# Reading a helical minibinder's interface with a DUF448 protein

The target is a DUF448 domain-containing protein from an Actinomycetes bacterium, possibly just one domain of it.

Target sequence: MRTCIGCREREESPGLLRVALEGDRIVPDIHRRIPGRGAWIHVRAACEQAATRKRAWGRALRQQGSPDASAVQEFLSARV

Starting binder, 68 residues: SAAARRAYRITKKKLNKVYRKITRVAVKIYQNRGNKKKVKRLDRRLRRLKRIEKIYERILRILKKIIA

Modelled complex:
């Protein structure tokens, strides 16, 4: 079970996308092989918007500042 | 009412299954983004799943108001 960082609902992890840091960029971890801390989110525009609005990306991944989430945002936007 | 709460649980379980399918298909589209034929087929499936998702989400919103 994992919590969606957008809507904060608990889901089985196959229902969520794992994202992780590659350097200072947040990327979709589609193979679930990127080491380190990950975060989990529904493939939904509403969840992406909530995560961005709440600045949840950096907090969830323990990255200071505002890490570059553009790759994940593009992935989720194309799939809404 | 007890009936509305039961319908909410059933619909939520169905929606969770749809989320799993959406995630799997979205990952497959990304993995196959160089194969236009496969992406087109997967995109059609994703569009169908998104329609079902929106229906279940609307049902849950209605049921939540009845239960509240």
């Amino acid at each position: 079970m994992r919590t969606c960082i957008g809507c904060r609902e608990r889901e089985e992890s196959p229902g969520l996308l794992r994202v992780a840091l590659e350097g200072d960029r947040i990327v979709p971890d589609i193979h679930r092989r990127i080491p380190g801390r990950g975060a989990w989110i529904h493939v939904r525009a509403a969840c992406e918007q909530a995560a961005t609005r709440k600045r949840a990306w950096g907090r969830a991944l323990r990255q200071q500042g505002s890490p570059d989430a553009s790759a994940v945002q593009e992935f989720l936007s194309a799939r809404v | 009412s007890a009936a509305a709460r039961r319908a909410y649980r059933i619909t939520k379980k169905k929606l969770n299954k749809v989320y799993r399918k959406i995630t799997r298909v979205a990952v497959k589209i990304y993995q196959n983004r160089g194969n236009k034929k496969k992406v087109k087929r997967l995109d059609r499936r994703l569009r169908r799943l998104k329609r079902i998702e929106k229906i279940y989400e609307r049902i849950l919103r209605i049921l939540k108001k009845i239960i509240a």

The binder rests two helices against the target. Along helix 1, Tyr19, Arg20 and Thr23 meet the region around target Glu12 and Gly15, while Ala26 through Gln31 face target Ile30, Phe75 and Arg79. Helix 2 runs past target Val43, Arg44, Arg79 and Val80.

All structures and binding changes here are computational predictions, not experimental observations. Each candidate is built from and compared with the template, the best design so far. Substitutions always refer to the binder.

## 1. Tyr30Met + Lys50Gly

Tyr30Met + Lys50Gly scores below the starting template. Binder Tyr30 lies against target Ile30 and Phe75, and Lys50 hydrogen-bonds to the backbone of target Val43. The candidate cannot be placed reliably, but losing the ring or loosening helix 2 with glycine could be responsible.

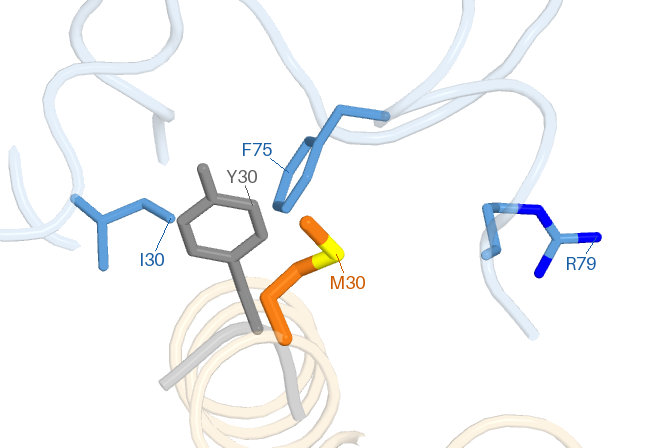
Tyr30Met, with the old side chain gray, the new one orange, and target Ile30, Phe75 and Arg79 blue. Dashes in these pictures mark polar contacts in a single prediction; only those that persist from model to model count as bonds in the text.

## 2. Arg20Gln + Ala26Val

With Arg20Gln + Ala26Val, computed binding is about unchanged, and the template stays. The salt bridge from position 20 to target Glu12 becomes a hydrogen bond, while Val26 adds contact with target Val43. A small loss and a small gain may cancel.

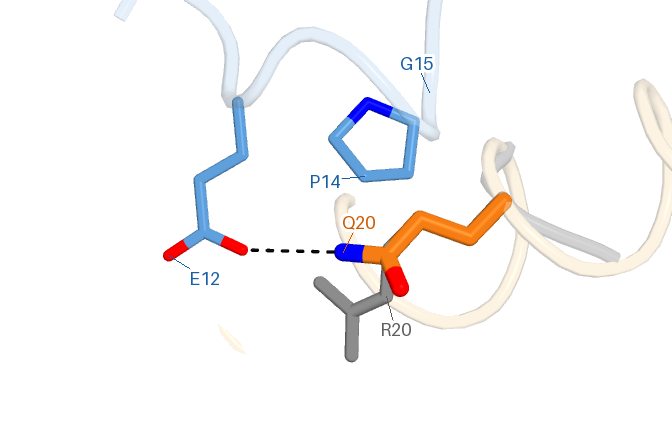
Arg20Gln beside target Glu12, Pro14 and Gly15.

## 3. Thr23Gly + Gln31Tyr

Thr23Gly + Gln31Tyr underperforms badly in silico. In the template, Thr23 hydrogen-bonds to the backbone of target Gly15, and Gln31 touches target Ile30. No dependable pose emerges; glycine may leave a gap, or tyrosine may be too bulky.

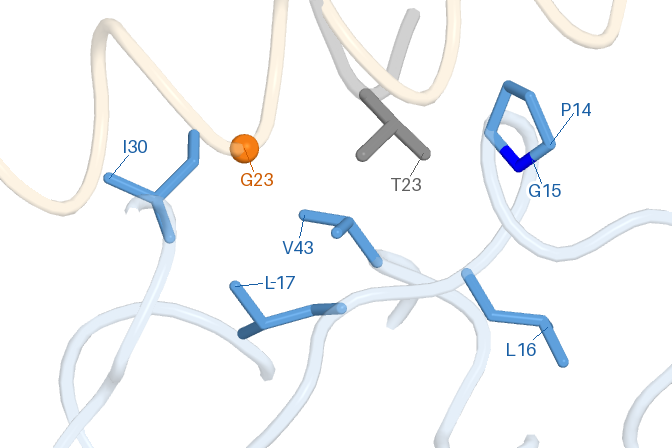
Thr23Gly among target Gly15, Leu16 and Val43.

## 4. Glu53Arg + Glu57Lys

Glu53Arg + Glu57Lys is predicted to destabilize the complex greatly. Both glutamates contact target Arg44, Glu57 through a salt bridge. The new arrangement is uncertain, but two positive side chains there would plausibly repel the arginine.

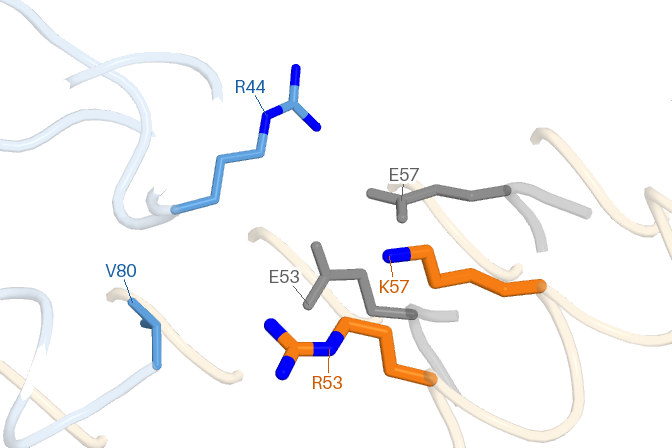
Glu53Arg + Glu57Lys with target Arg44 and Val80.

## 5. Lys50Tyr + Glu57Asp

Lys50Tyr + Glu57Asp scores about level with the template and is not kept. Tyr50 preserves the hydrogen bond to target Val43 and adds packing against target Arg79. The shorter Asp57 only grazes target Arg44, and binder Glu53 loses contact with it, perhaps offsetting that gain.

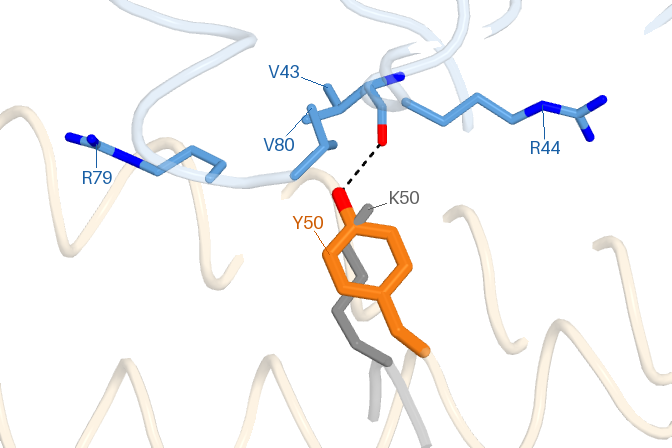
Lys50Tyr near target Val43, Arg44, Arg79 and Val80.

## 6. Ala26Gln + Ile29Tyr

Ala26Gln + Ile29Tyr sends computed binding sharply down. Binder Ala26 sits against target Phe75 and Arg79, and Ile29 leans on the same arginine. Both replacements are larger, so crowding is a reasonable guess, though there is no trustworthy pose to check.

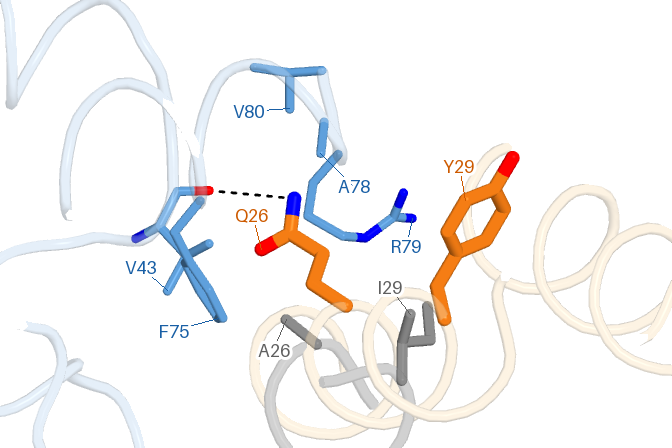
Ala26Gln + Ile29Tyr facing target Val43, Phe75 and Arg79.

## 7. Thr23Val + Leu46Phe

Thr23Val + Leu46Phe scores above the template and replaces it. Valine resembles threonine in shape, with a methyl for the hydroxyl, and trades the backbone hydrogen bond for packing against target Gly15 and Leu16. Phe46 keeps contact with target Arg79 and reaches target Val43. Extra nonpolar contact at either site may outweigh the packing lost by binder Arg20 and Glu53.

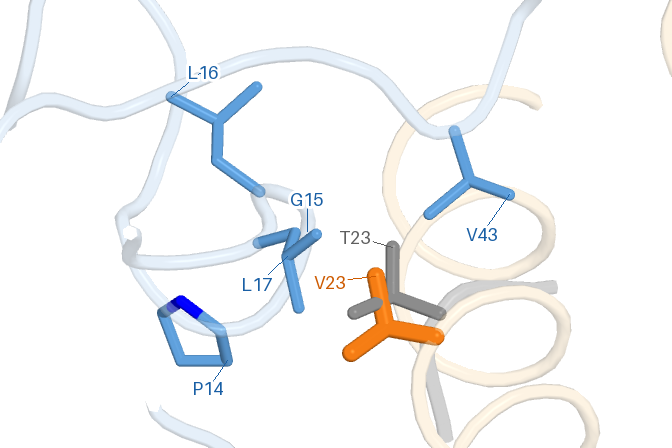
Thr23Val beside target Gly15, Leu16 and Leu17.

## 8. Tyr30Gln + Phe46His

Tyr30Gln + Phe46His scores far below the new template. Binder Tyr30 covers target Ile30 and Phe75, while Phe46 covers target Val43 and Arg79. The candidate's placement is unresolved, but more polar side chains probably suit these largely greasy surfaces poorly.

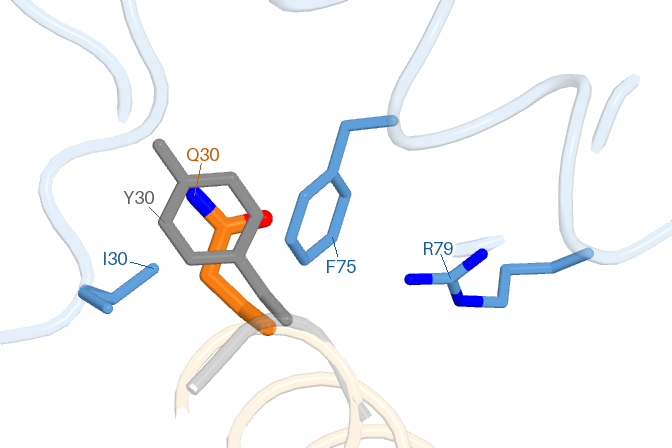
Tyr30Gln laid onto the template's pose, with target Ile30, Phe75 and Arg79.

## 9. Tyr19Phe + Arg20Gln

For Tyr19Phe + Arg20Gln, computed binding goes down steeply, and no reliable structure results. Phenylalanine lacks the hydroxyl with which Tyr19 can hydrogen-bond to target Arg44, and glutamine cannot form a salt bridge with target Glu12. Arg20Gln is tolerated in candidate 2, which casts suspicion on the hydroxyl, although the partner substitution and template differ there.

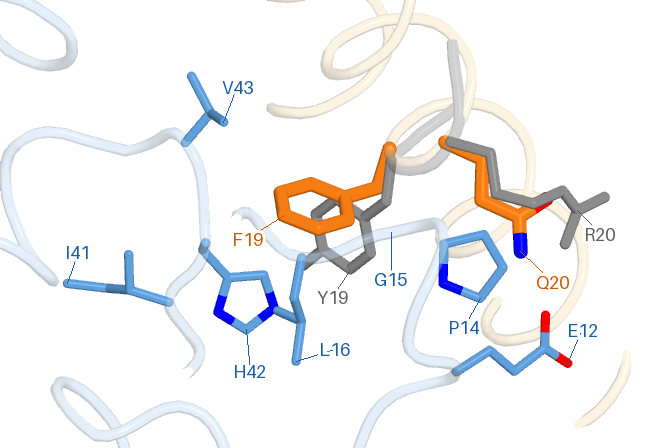
Tyr19Phe + Arg20Gln laid onto the template's pose, near target Glu12, Gly15 and His42.

## 10. Gln31Glu + Glu57Met

Gln31Glu + Glu57Met is predicted to stabilize the complex greatly, and both substitutions carry forward. Glu31, like the glutamine, only brushes target Ile30 and His31. Met57 exchanges the salt bridge with target Arg44 for packing, which arginine's long side chain allows. These modest contact changes do not explain so large a gain.

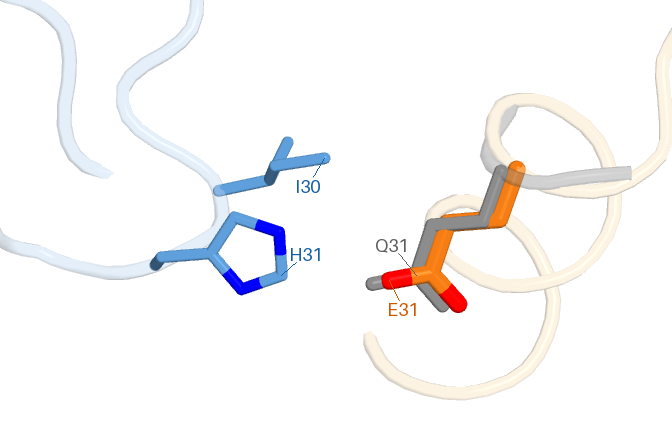
Gln31Glu next to target Ile30 and His31.

## 11. Ala26Pro + Asp43Leu

In silico, Ala26Pro + Asp43Leu underperforms by a wide margin. Pro26 still touches target Phe75, but proline tends to distort helices. Leu43 gives up a salt bridge with target Arg79 for contact with target Val80. The binder shifts, gaining some contacts while its Lys12, Asn16 and Tyr19 lose theirs with target Glu11 or Glu12.

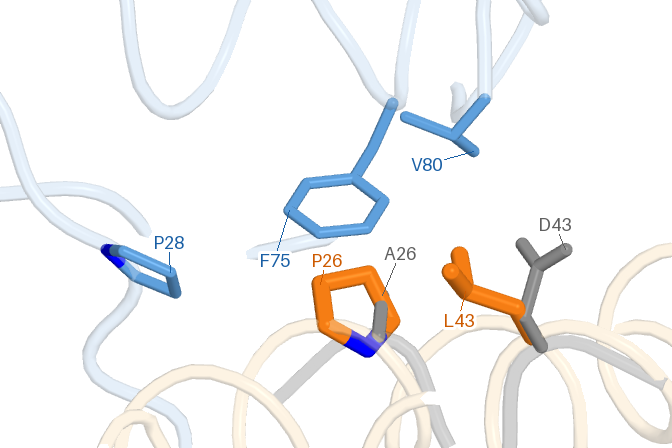
Ala26Pro + Asp43Leu, with the old binder laid onto the new pose, near target Pro28, Phe75 and Val80.

## 12. Val27Ser + Phe46Leu

With Val27Ser + Phe46Leu, computed binding goes up, giving a new template. Ser27 still meets target Ile30, and the restored Leu46 keeps target Arg79 but loses target Val43. Binder Ala26, Ile29 and Tyr30 gain contact with target Val43, Phe75 and Pro28, respectively. The smaller side chains may let helix 1 settle closer.

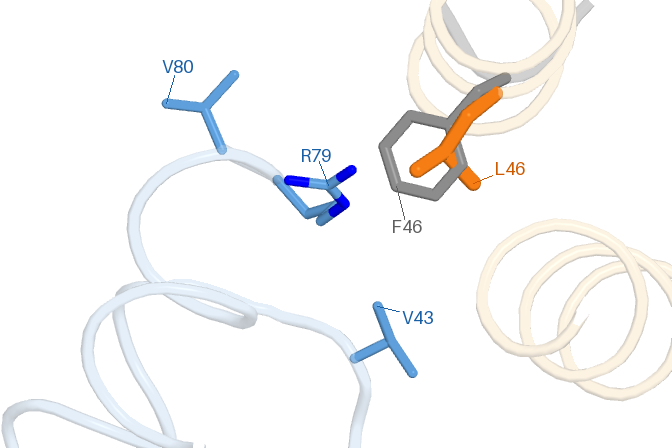
Phe46Leu beside target Val43, Arg79 and Val80.

## 13. Asn16Ser + Arg20Ala

Asn16Ser + Arg20Ala scores below the template. Position 16 moves from touching target Glu12 to hydrogen-bonding with target Glu11. Ala20 retains contact with target Pro14 but loses the salt bridge to target Glu12. Abandoning that glutamate may be the cost, though binder Tyr19 and Ala26 also lose some packing.

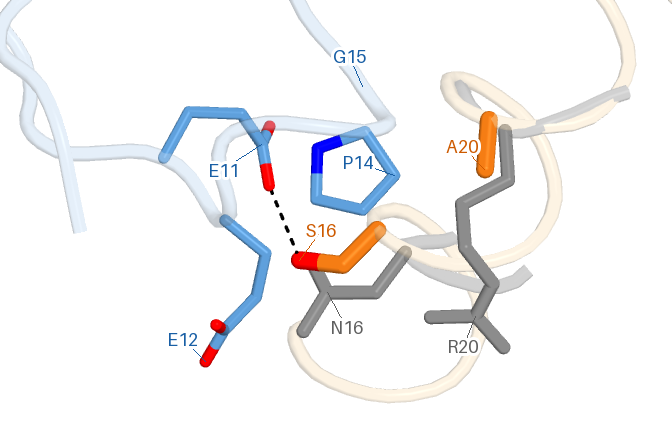
Asn16Ser + Arg20Ala with target Glu11, Glu12 and Pro14.

## 14. Glu31Trp + Leu46Phe

Glu31Trp + Leu46Phe is predicted to destabilize the complex severely. Trp31 loses the hydrogen bond that Glu31 now makes to target His31. Phe46 regains target Val43, while binder Ala26 loses it and Ile29 leaves target Phe75. Because earlier templates carry Phe46, tryptophan is the likelier cause, but neither is tested alone.

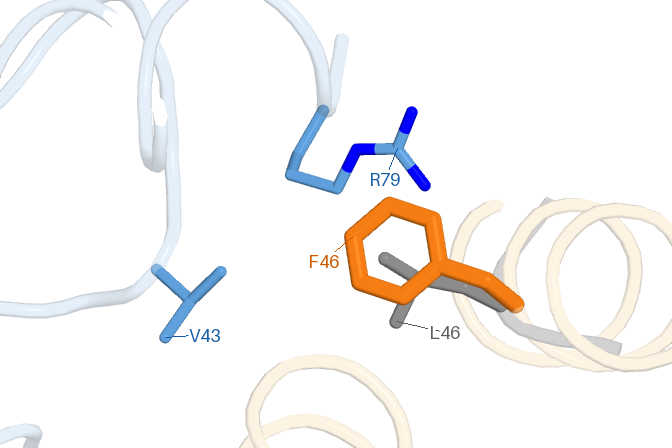
Leu46Phe near target Val43 and Arg79.

## 15. Lys12His + Asp43Gln

Lys12His + Asp43Gln underperforms the template in silico. Salt bridges from Lys12 to target Glu11 and from Asp43 to target Arg79 disappear; His12 scarcely reaches its partner, and Gln43 finds no lasting one. Charge pairing probably matters at one or both sites.

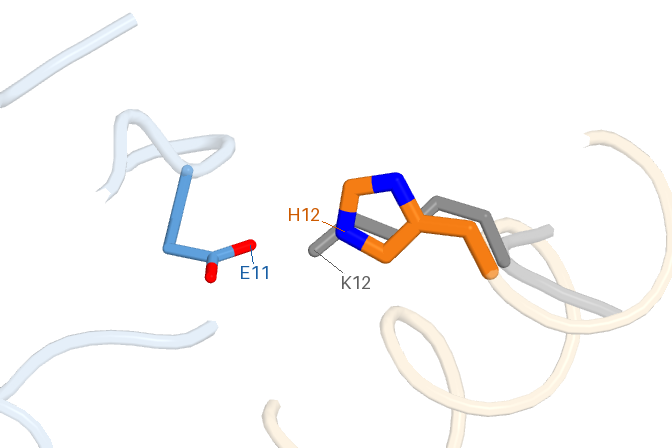
Lys12His beside target Glu11.

## 16. Ile29Val + Glu31Asp

Ile29Val + Glu31Asp leaves computed binding much the same, so the template stands. Val29 still rests on target Phe75 and Arg79, and Asp31 keeps both the contact with target Ile30 and the hydrogen bond to target His31. Shortening seems tolerable when the chemistry is preserved.

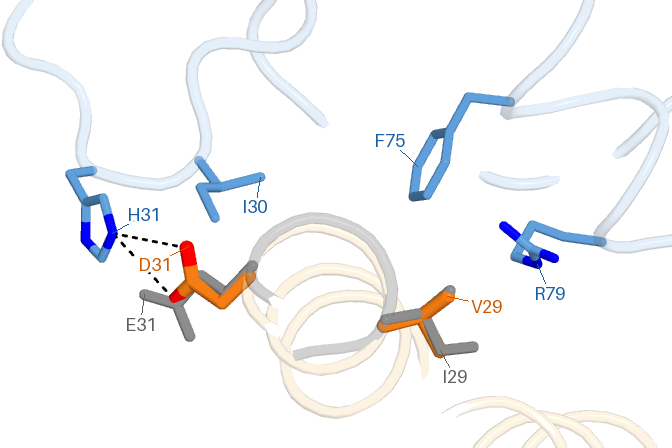
Ile29Val + Glu31Asp with target Ile30, His31, Phe75 and Arg79.

## 17. Lys12Phe + Glu31Lys

Lys12Phe + Glu31Lys scores far below the template. Phenylalanine cannot maintain the salt bridge to target Glu11, and lysine reverses the charge facing target His31. Either could hurt, though without a credible pose this remains an inference.

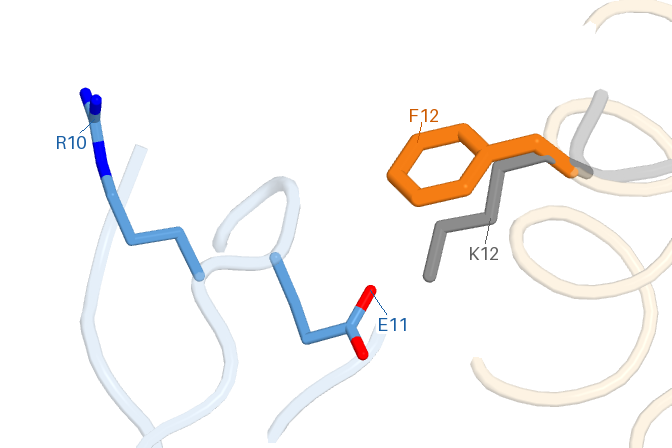
Lys12Phe laid onto the template's pose, by target Arg10 and Glu11.

## 18. Arg9Lys + Glu31Arg

With Arg9Lys + Glu31Arg, computed binding goes down. Neither residue at position 9 engages the target consistently. Arg31 still touches target Ile30 but lacks the hydrogen bond to target His31, suggesting that an acidic acceptor fits better there.

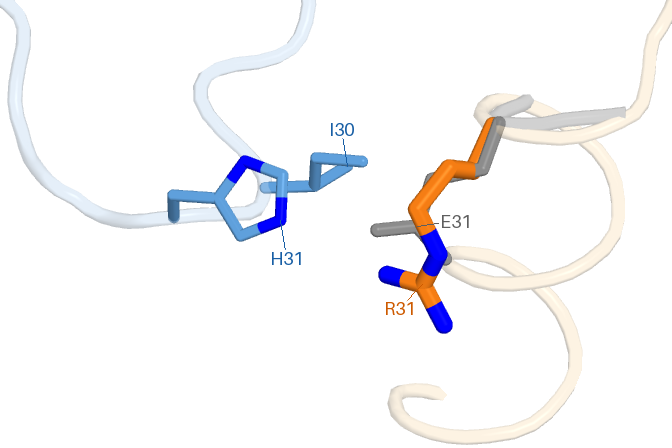
Glu31Arg beside target Ile30 and His31.

## The final design

Candidate 12 is the best overall: SAAARRAYRITKKKLNKVYRKIVRVASKIYENRGNKKKVKRLDRRLRRLKRIEKIYMRILRILKKIIA

It carries Thr23Val + Val27Ser + Gln31Glu + Glu57Met, with position 46 back at leucine. Its computed binding is far above the start's, and its interface is confidently predicted.

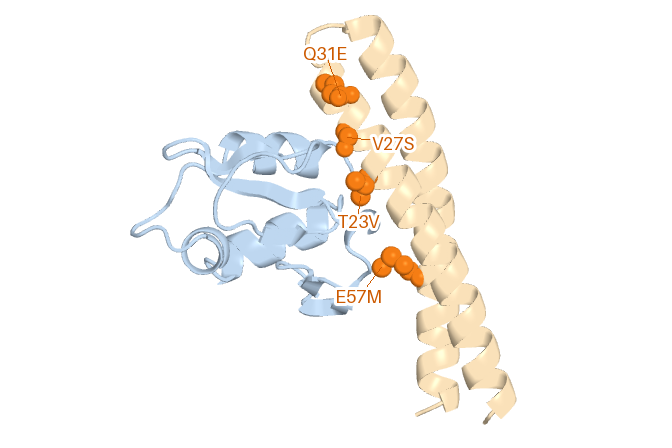
The final complex, with the target pale blue, the binder pale orange, and side chains that differ from the start as orange spheres.

## What this target wants

Because the substitutions come in pairs, preferences at single positions are inferred.

The predictions favor a closely packed helix 1. Tyrosine at 19 meets target His42 and Arg44, valine at 23 covers target Gly15 and Leu16, and alanine or valine at 26 fits against target Val43 and Phe75. Serine serves at 27 and isoleucine or valine at 29, while tyrosine at 30 spans target Pro28, Ile30 and Phe75.

Around this core, they favor complementary polar groups: Lys12 and Arg20 for target Glu11 and Glu12, Asp43 for target Arg79, and glutamate or aspartate at 31 for target His31. In the best design, Glu53 pairs with target Arg44 while Met57 packs against it, and Leu46 rests on target Arg79.

The predictions disfavor candidates that put glycine or proline into the contacting helices, enlarge 26 and 29 together, replace either interface tyrosine, place aromatic or positive side chains at 31, or turn 53 and 57 positive beside target Arg44.